# Matching a VH–VL pair to the C-terminal helical face of hycA

## The site and the starting sequence

The target was hycA, the formate hydrogenlyase regulatory protein of *Raoultella terrigena*. The region addressed here posed a mixed chemical problem. Acidic and basic side chains alternated along its helical surface, with greasy patches between them, and loops at the edges offered small side chains, prolines and exposed backbone. A binder therefore had to satisfy charge without giving up close nonpolar contact. The structures and the outcomes described below were all computed by a predictive model, and none has been tested at the bench.

Target sequence, hycA: MNNNTDLDTQAALIYQRKVHMDKLWNTYTMDLIQTITASERRYHHQVIPYQQNRLVVKLFGKINIEIVREECFGPIQIAYHVYPQDFASAAVPPSSIDRHGMLDGTTPVGDRQQVFAHYLTKLRLIYDRIIEVSFADEQP

Starting antibody sequence, VH and VL: VH: EVQLVESGGGLVQPGGSLRLSCEASEITIRYRRMNWVRQAPGKGLEWVSIIYFSEYTDYADSVKGRFTISRDNSKNTMYLQMNSLRAEDTAVYYCARLAPDGYRFFWGQGTLVTVSS VL: QSVLTQPPSVSAAPGQKVTISCSGSSSNIGKYGVSWYQQLPGTAPKLLIYDNSKRASGIPDRFSGSKSGTSATLGITGLQTGDEADYYCGTYGDSGIRSVFGGGTKLTVL

The two are predicted to dock like this:
């Protein structure tokens, strides 16, 4: 006779939610991998194989953006880290995926075209900073 | 010498509209983040709006929906269209150029907007 | 409104030293570099210090800046009557797009 049913029940509920949110993250990242790979020549961006709740994209062979899932049990929190910091120190606003699979409340993670459009809004901020640096031979 | 010269300020009634201009010389503003920052009489600095190379824009919550930042690259000029003006919008409005490192503001001389009935 | 907290005023005698504090949070000063601006009466703000401690071109070394945790400090030594001005700290809000400023500190040189 097993008398750990309350803790067993809690663990099962937590695990069910974890699996659900992991599936949403996997859908989101697969949409990005496919759309980034299909557009490498157009935007000069390339996915670098990486694991453990992050997607790394190299820009123009020089700059990396990490798209990072923060460790939490609630809604997925997405942070963007750009390196090297002194080359393109762009602050990129964070994003989130709710339990219904909505990216920033407006974009279903299963809609590949909309997920890519959302990613391009983040990329746009970084490319603006690259242009500022590239044309910085004038006064600051 | 790089200069930012604001114009278009003046007296306007509540609910009215006004367009501010910022003309730059000896620097191409297309390749800089350009900002509006305002200062109410006797008060501190308040960031208002920003425009990027790609024309990505953002606004302070207090002006969102009423103010529009824009740029005409052929005239090397930035604009702030201000609609539905309120008494609390009374301020000196500064054009502020942001250096590429993102840490250094360089300011124009300001233009005064007075919203009063 | 003012996200960053500065003392409303400070004063000291000519030749003395003064510090001006700027207190924020982990979402602004804790994440982003701090800049300091001097505003002489009737003029536009002028950059003094950026990225916490770097002096702008032409700013004498008696002006210094530092940051610790969620607070930043402007230091002024060898005070002169021409230093009488309002001083503002500035940085970014959480998103890194919107600039935020302190409420300003009036420096009086007695």
């Amino acid at each position: 006779m097993n008398n750990n049913t309350d803790l067993d029940t809690q663990a099962a509920l937590i695990y069910q939610r974890k699996v659900h949110m992991d599936k949403l993250w996997n859908t989101y990242t697969m949409d990005l991998i496919q759309t980034i790979t299909a557009s490498e020549r157009r935007y000069h961006h390339q996915v670098i194989p990486y694991q453990q709740n992050r997607l790394v994209v190299k820009l123009f062979g020089k700059i990396n953006i990490e798209i990072v899932r923060e460790e939490c049990f609630g809604p997925i929190q997405i942070a963007y880290h750009v390196y090297p910091q002194d080359f393109a120190s762009a602050a990129v606003p964070p994003s989130s995926i709710d339990r219904h699979g909505m990216l920033d409340g407006t974009t279903p993670v299963g809609d590949r075209q909309q997920v890519f459009a959302h990613y391009l809004t983040k990329l746009r901020l970084i490319y603006d900073r690259i242009i500022e640096v590239s044309f910085a031979d004038e006064q600051p | 010498e790089v200069q930012l010269v604001e114009s278009g300020g003046g007296l306007v009634q509540p609910g009215g509209s006004l367009r501010l201009s910022c003309e730059a010389s000896e620097i191409t503003i297309r390749y800089r983040r350009m900002n509006w920052v305002r200062q109410a009489p006797g008060k501190g600095l308040e960031w208002v709006s920003i425009i990027y190379f790609s024309e990505y824009t953002d606004y302070a919550d207090s002006v969102k929906g009423r103010f529009t930042i824009s740029r005409d690259n052929s005239k090397n000029t930035m604009y702030l269209q201000m609609n539905s003006l309120r008494a609390e919008d009374t301020a000196v409005y500064y054009c502020a150029r942001l250096a590429p490192d993102g840490y250094r503001f360089f300011w124009g001389q300001g233009t005064l907007v007075t919203v009063s009935s | 409104q003012s996200v960053l907290t500065q003392p409303p005023s400070v004063s000291a005698a000519p030749g003395q030293k003064v510090t001006i504090s700027c207190s924020g949070s982990s979402s602004n000063i804790g994440k982003y570099g701090v800049s300091w601006y001097q505003q002489l009466p009737g003029t536009a703000p002028k950059l003094l210090i950026y990225d916490n401690s770097k002096r702008a071109s032409g700013i004498p070394d008696r002006f210094s800046g530092s940051k610790s945790g969620t607070s930043a400090t402007l230091g002024i030594t060898g005070l002169q009557t021409g230093d009488e001005a309002d001083y503002y700290c500035g940085t970014y809000g959480d998103s890194g797009i919107r600039s935020v400023f302190g409420g300003g500190t009036k420096l009086t040189v007695l």

Residues were numbered sequentially along each chain. On the target, the helical part of the site ran from R124 to E138, the neighboring loop contributed S89 to P93, and Q139 and P140 closed the far edge. In the starting model, VH did most of the work. Y31, R32 and R33 of CDR-H1 lay over the helical surface, Y52, F53, S54 and Y56 of CDR-H2 covered its R124 to I131 portion, and CDR-H3 approached P140. VL touched only the loop, through Y32 at A91 and I97 at P93.

## CDR-H3 and the ring residues around it

The first mutant carried T to R at position 28 and P to K at position 100 in VH, with Y to F at position 32 in VL. For this binder, association with the target was predicted to be disfavored relative to the parent sequence, which was retained. VH P100 had packed on the target's E132, A136 and P140, and its backbone had hydrogen-bonded to R129. VL Y32 had packed on A91, while VH T28 had only grazed E138. The model could not place the replacements with confidence. A charged lysine was probably a poor substitute for proline against A136 and P140, although the three changes could not be separated.

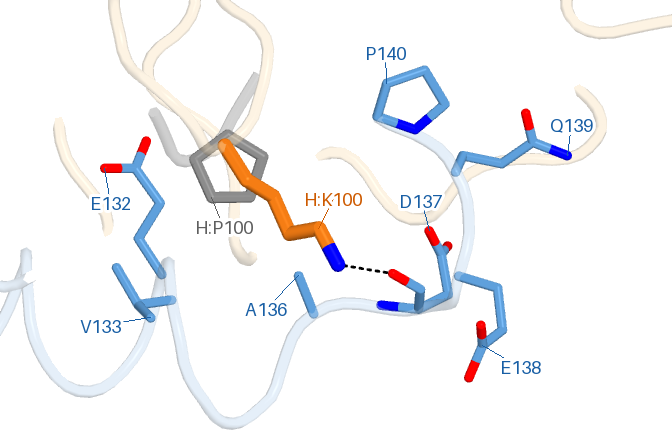
Close-up of P to K at VH position 100, with the old side chain in gray, the new one in orange and the target's E132, V133, A136, D137, E138, Q139 and P140 in blue. In every panel, a dashed line is a polar contact in that particular model; the text counts only contacts that most of the models share.

The next mutant combined three VH changes, Y to F at position 31, Y to G at position 56 and F to D at position 106. Assessed together, they gave a binder predicted to underperform the parent sequence by a wide margin, and none was kept. Y31 had packed on the target's I131 and F135, Y56 on L125, and F106 on P140. No reliable arrangement of the new side chains emerged. Glycine has no side chain with which to cover L125, and aspartate would put a charge beside a proline, so either may have contributed. F31 kept its ring, and the contacts did not show whether it did any harm.

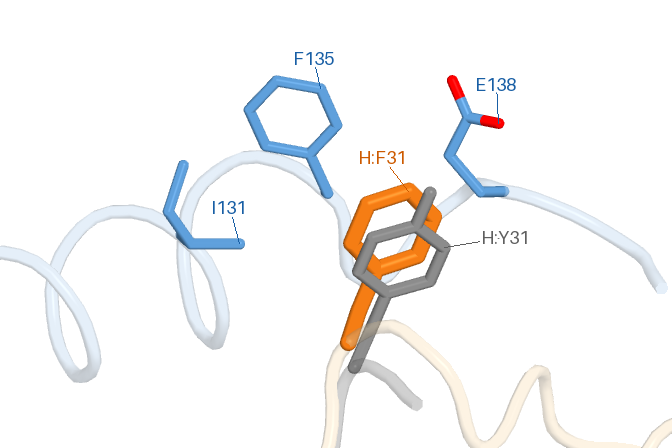
Close-up of Y to F at VH position 31, with the target's I131, F135 and E138.

Two VH changes followed, Y to W at position 52 and P to Y at position 100. What they produced, where the target was concerned, was tighter predicted binding, and the pair was carried forward as the new parent sequence. Y52 had packed on the target's L125 and D128; W52 kept both and added R129. Y100 still packed on E132, A136 and P140, but its backbone now hydrogen-bonded to the backbone of P140 instead of to R129. Elsewhere, the R32 side chain gained a hydrogen bond to the backbone of F135, and V2 no longer packed on Q139. The larger aromatic surface of W52 plausibly helped, though the two changes were not tested apart.

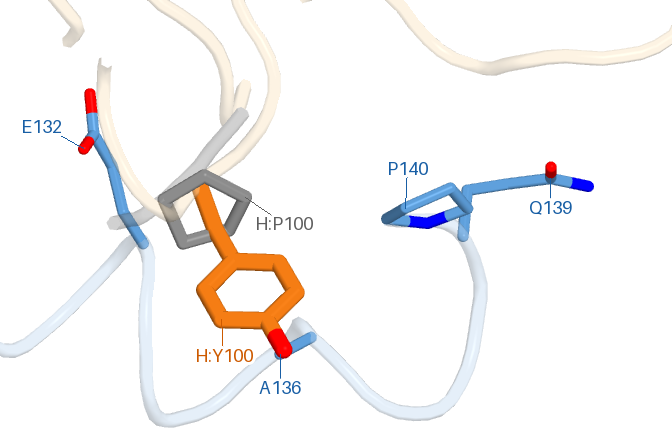
Close-up of P to Y at VH position 100, with the target's E132, A136, Q139 and P140.

## The arginine pair and its aromatic neighbors

Both arginines of CDR-H1 were then altered, R to K at position 32 and R to K at position 33 in VH. For the binder carrying this pair, association with the target was predicted to be strongly disfavored relative to the parent sequence, which stood. The R32 side chain had hydrogen-bonded to the backbone of the target's E132, F135, Q139 and P140. R33 had formed a salt bridge with E132 while tolerating the like charge of R129 nearby. Neither lysine could be positioned with confidence. Lysine keeps the positive charge but can form fewer hydrogen bonds than arginine, which suggests that charge alone was not enough here.

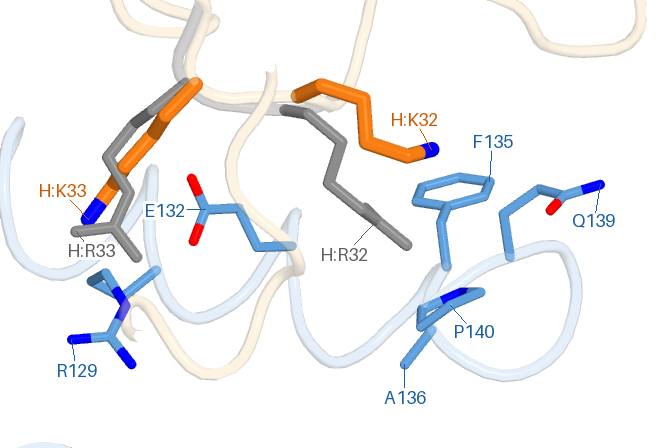
Close-up of R to K at VH positions 32 and 33, laid onto the earlier design's pose, with the target's R129, E132, F135, A136, Q139 and P140.

The following mutant carried Y to N at position 31 and F to Y at position 53, both in VH. Assessed against the parent sequence, it was predicted to perform far worse, and the parent remained in place. Y31 had packed on the target's I131 and F135, and F53 on D128 and I131. The mutant's own contacts were too uncertain to read. Asparagine is small and polar, so it probably could not replace a ring against two nonpolar residues. The part played by Y53, which differs from phenylalanine only by a hydroxyl, stayed open.

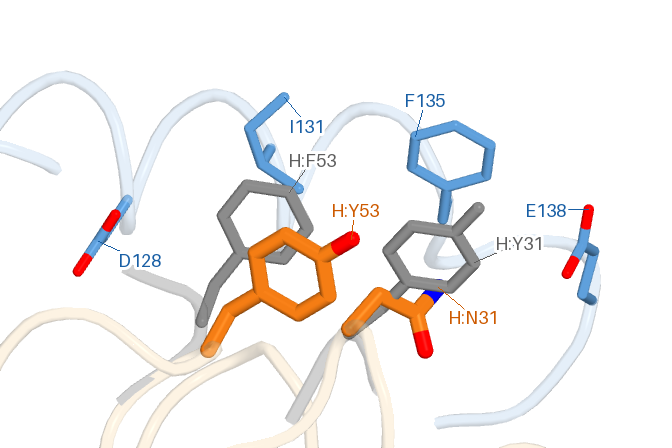
Close-up of Y to N at VH position 31 and F to Y at VH position 53, laid onto the earlier design's pose, with the target's D128, I131, F135 and E138.

One change was then made in each chain, Y to K at position 56 in VH and Y to F at position 32 in VL. What they produced was much weaker predicted binding, and both were dropped. VH Y56 had packed on the target's L125. VL Y32 no longer had a steady contact in this parent, so its contacts offered no explanation. The modelled position of K56 was unreliable, but a charged chain was likely a poor partner for leucine, with R124 close by.

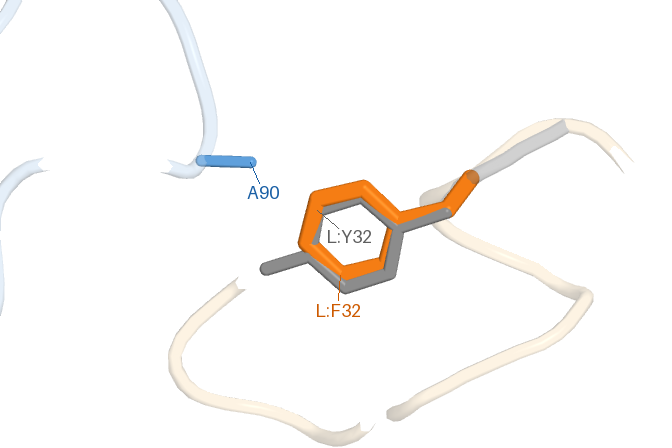
Close-up of Y to F at VL position 32, laid onto the earlier design's pose, with the target's A90.

## CDR-H2 over L125 and D128

The next mutant returned position 52 of VH from W to Y and changed A to I at position 99 of VH. For this binder, association with the target was predicted to be strongly disfavored relative to the parent sequence, so W52 and A99 stayed. Here the model did give readable contacts. Y52 kept the target's L125 and D128 but lost R129, and I99 no longer held the packing that A99 had made on P140. R32 lost its hydrogen bonds to the backbone of F135 and P140, and the R33 backbone lost its bond to E132. Y100 newly packed on S89 and R129, and D101 formed a salt bridge with R129. These gains apparently did not compensate, and the share owed to each change was unresolved.

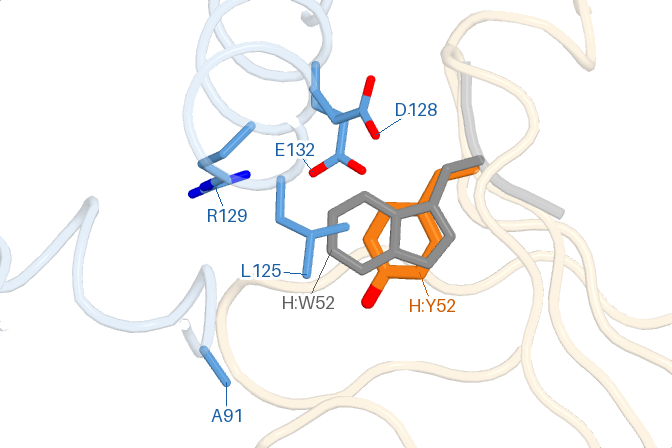
Close-up of W to Y at VH position 52, with the target's A91, L125, D128, R129 and E132.

Three VH changes came next, Y to N at position 31, E to D at position 55 and Y to L at position 56. Assessed as a set, they gave a binder predicted to fall far below the parent sequence, which was kept. Y31 had packed on the target's I131 and F135, Y56 on L125, and E55 had come only marginally near R124. The new side chains had no dependable placement. Leucine is nonpolar, yet it lacks the ring that Y56 laid against L125. That loss, or the loss of the ring at position 31, may have mattered.

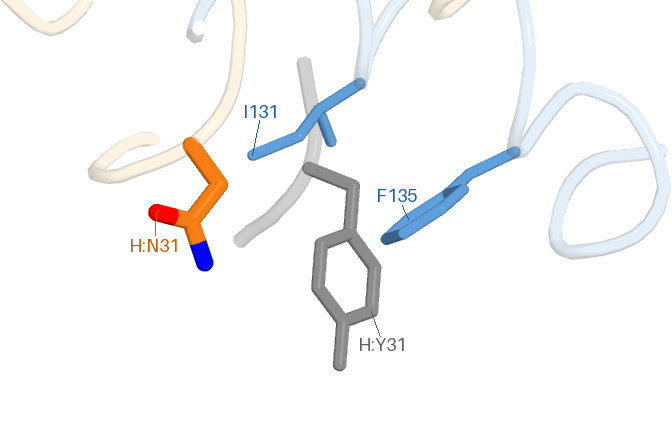
Close-up of Y to N at VH position 31, with the target's I131 and F135.

## Polar anchors at R32, S54 and R33

The mutant that followed carried R to N at position 32 and Y to F at position 100, both in VH. What this pair produced was much weaker predicted binding, and the parent sequence was unchanged. R32 had reached the backbone of four target residues, E132, F135, Q139 and P140. Asparagine is shorter and uncharged, and it probably could not serve them all. Y100 had packed on E132, A136 and P140. Phenylalanine retains the ring, so the contacts did not explain any loss at that position.

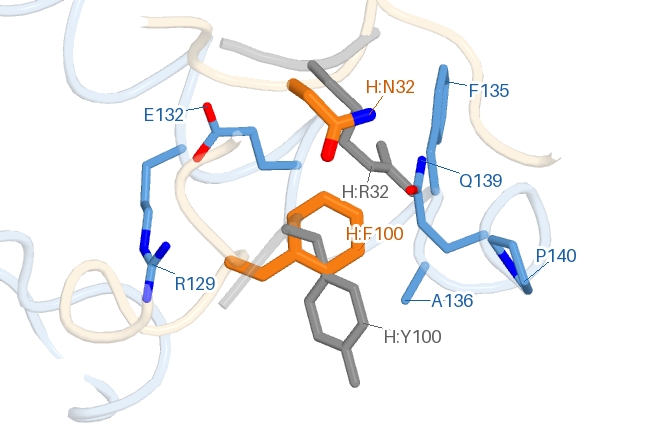
Close-up of R to N at VH position 32 and Y to F at VH position 100, with the target's R129, E132, F135, A136, Q139 and P140.

S to D at position 54 was next combined with the same Y to F at position 100, again in VH. For the binder carrying both, association with the target was predicted to be strongly disfavored relative to the parent sequence, and neither was adopted. S54 had packed on the target's R124 and hydrogen-bonded to both R124 and D128, through its side chain and its backbone. D54 could not be located with confidence. Its negative charge might have suited R124 but would have been expected to repel D128. The effect of F100 again could not be isolated.

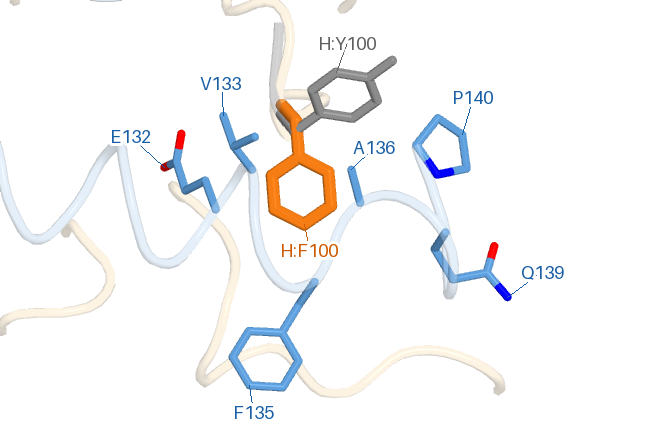
Close-up of Y to F at VH position 100, laid onto the earlier design's pose, with the target's E132, V133, F135, A136, Q139 and P140.

Another mutant carried S to W at position 54 in VH, with Y to V at position 32 and G to F at position 96 in VL. Assessed together, these gave a binder predicted to underperform the parent sequence by a large margin, and all three were discarded. VH S54 had held R124 and D128 of the target as before. VL Y32 had no steady contact, and VL G96 only skirted A90. The model settled on no trustworthy pose. Tryptophan is far bulkier than serine and probably could not fit the same close polar contacts, though the VL changes may have added to the loss.

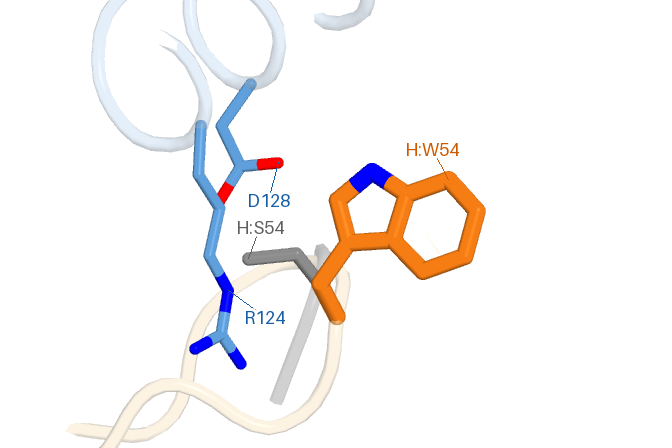
Close-up of S to W at VH position 54, laid onto the earlier design's pose, with the target's R124 and D128.

R to K at position 33 was then paired with R to Y at position 104, both in VH. What they produced was much weaker predicted binding, and the parent sequence persisted. R33 had packed on the target's R129 and E132 and formed the salt bridge with E132, whereas R104 had barely approached P140. K33 had no well-defined position. The more heavily engaged residue was the likelier source of the loss, again perhaps because lysine offers fewer hydrogen bonds.

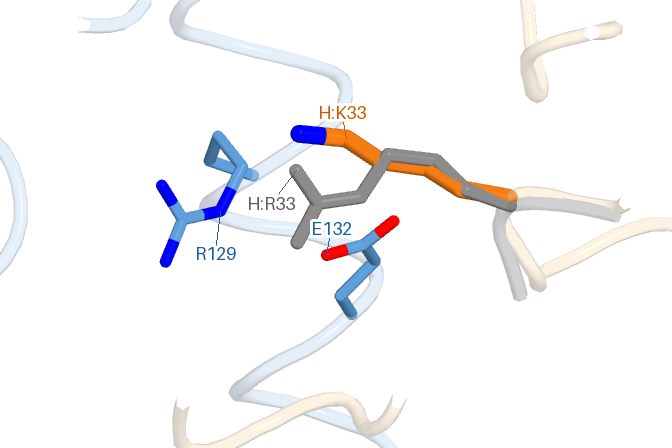
Close-up of R to K at VH position 33, laid onto the earlier design's pose, with the target's R129 and E132.

The same R to K at position 33 was also combined with Y to S at position 56 in VH. For this binder, association with the target was predicted to be strongly disfavored relative to the parent sequence, and both residues were restored. R33 had its bond to E132 at stake, and Y56 its packing on L125. The model again gave no firm contacts for the mutant. Serine is too small to cover leucine as tyrosine did, so both positions may have contributed.

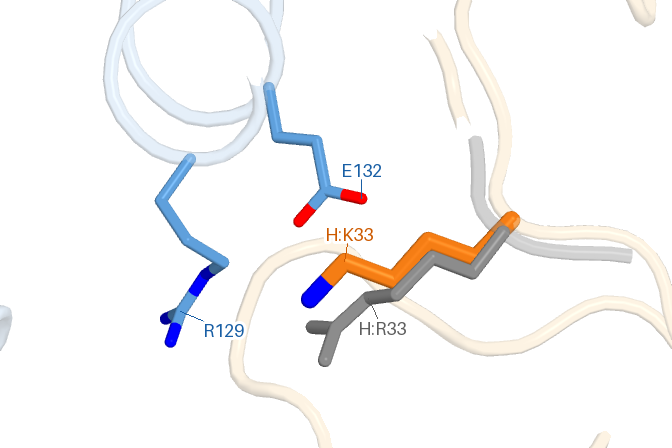
Close-up of R to K at VH position 33, laid onto the earlier design's pose, with the target's R129 and E132.

## The edges of the site, from P140 to P93

Three aromatic changes were introduced together, I to W at position 27 and F to Y at position 106 in VH, and I to Y at position 97 in VL. Assessed as a group, they gave a binder predicted to outperform the parent sequence, and they were carried forward. VH W27 kept the packing of I27 on the target's Q139 and extended it to P140. VL Y97 exchanged P93 for A90 and L125, and VH Y56 gained contact with R124. VH Y106 made only slight contact with P140. There were losses as well: the R33 backbone gave up its hydrogen bond to E132, W52 its packing on R129, and Y100 its packing on E132. Broader aromatic cover at the edges plausibly outweighed them.

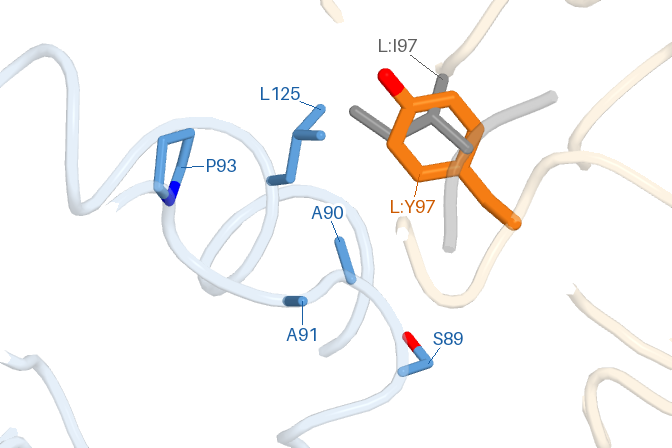
Close-up of I to Y at VL position 97, with the target's S89, A90, A91, P93 and L125.

The next mutant carried F to L at position 105 in VH, with A to P at position 56 and S to M at position 95 in VL. What these produced was tighter predicted binding, and all three were retained. VH position 105 and VL position 56 had no steady target contact before or after. VL S95 had joined its backbone to that of the target's A91; M95 preserved this bond and added packing on P93, while VL Y97 lost its contact with A90. A longer, nonpolar side chain beside proline was a reasonable source of the gain, but effects within the antibody could not be excluded.

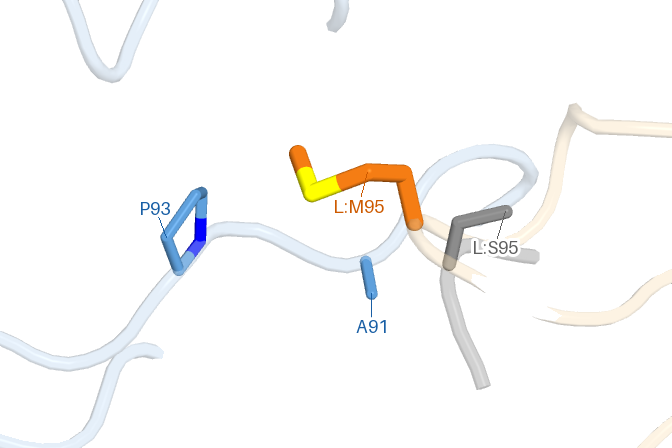
Close-up of S to M at VL position 95, with the target's A91 and P93.

## The assembled interface

This last mutant was the best of the series, and it was predicted to bind far better than the starting sequence. It differed from the start by W27, W52, Y100, L105 and Y106 in VH, and by P56, M95 and Y97 in VL.

Final antibody sequence, VH and VL: VH: EVQLVESGGGLVQPGGSLRLSCEASEWTIRYRRMNWVRQAPGKGLEWVSIIWFSEYTDYADSVKGRFTISRDNSKNTMYLQMNSLRAEDTAVYYCARLAYDGYRLYWGQGTLVTVSS VL: QSVLTQPPSVSAAPGQKVTISCSGSSSNIGKYGVSWYQQLPGTAPKLLIYDNSKRPSGIPDRFSGSKSGTSATLGITGLQTGDEADYYCGTYGDMGYRSVFGGGTKLTVL

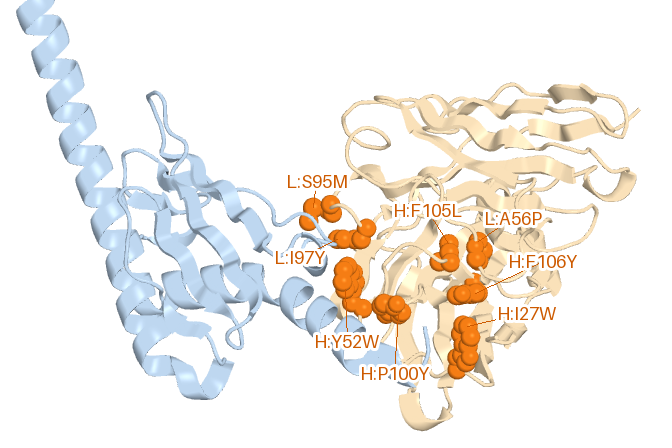
The whole final complex, with the target in pale blue, the binder in pale orange and the side chains that differ from the start shown as orange spheres.

## What this site asks of a binder

Every mutant combined at least two changes, so these lessons describe what the predictions favored, not the proven effect of single residues. At the polar center, they favored arginine at VH 32, where the side chain reached the backbone of E132, F135, Q139 and P140, and at VH 33, where it paired with E132. Lysine at either position, and asparagine at 32, appeared only in mutants predicted to be much weaker. Serine at VH 54 suited the narrow space between R124 and D128, and neither aspartate nor tryptophan was favored there.

Around that center, the predictions favored rings. Tyrosine at VH 31 covered I131 and F135, and tyrosine at VH 56 covered L125; glycine, lysine, leucine and serine at position 56 all accompanied large losses. Tryptophan at VH 52 and tyrosine at VH 100 arrived together in a favorable mutant. Phenylalanine at 31 or 100 also accompanied large losses, for reasons the contacts did not reveal. F53 was best left alone on present evidence, as was the small A99 beside P140.

At the edges, W27 of VH on Q139 and P140, Y97 of VL on L125, and M95 of VL on P93 all belonged to favored combinations. The predictions thus favored a binder that keeps its arginines and its compact serine, surrounds them with broad aromatic and nonpolar contact, and avoids small polar replacements where a ring covers the helical surface.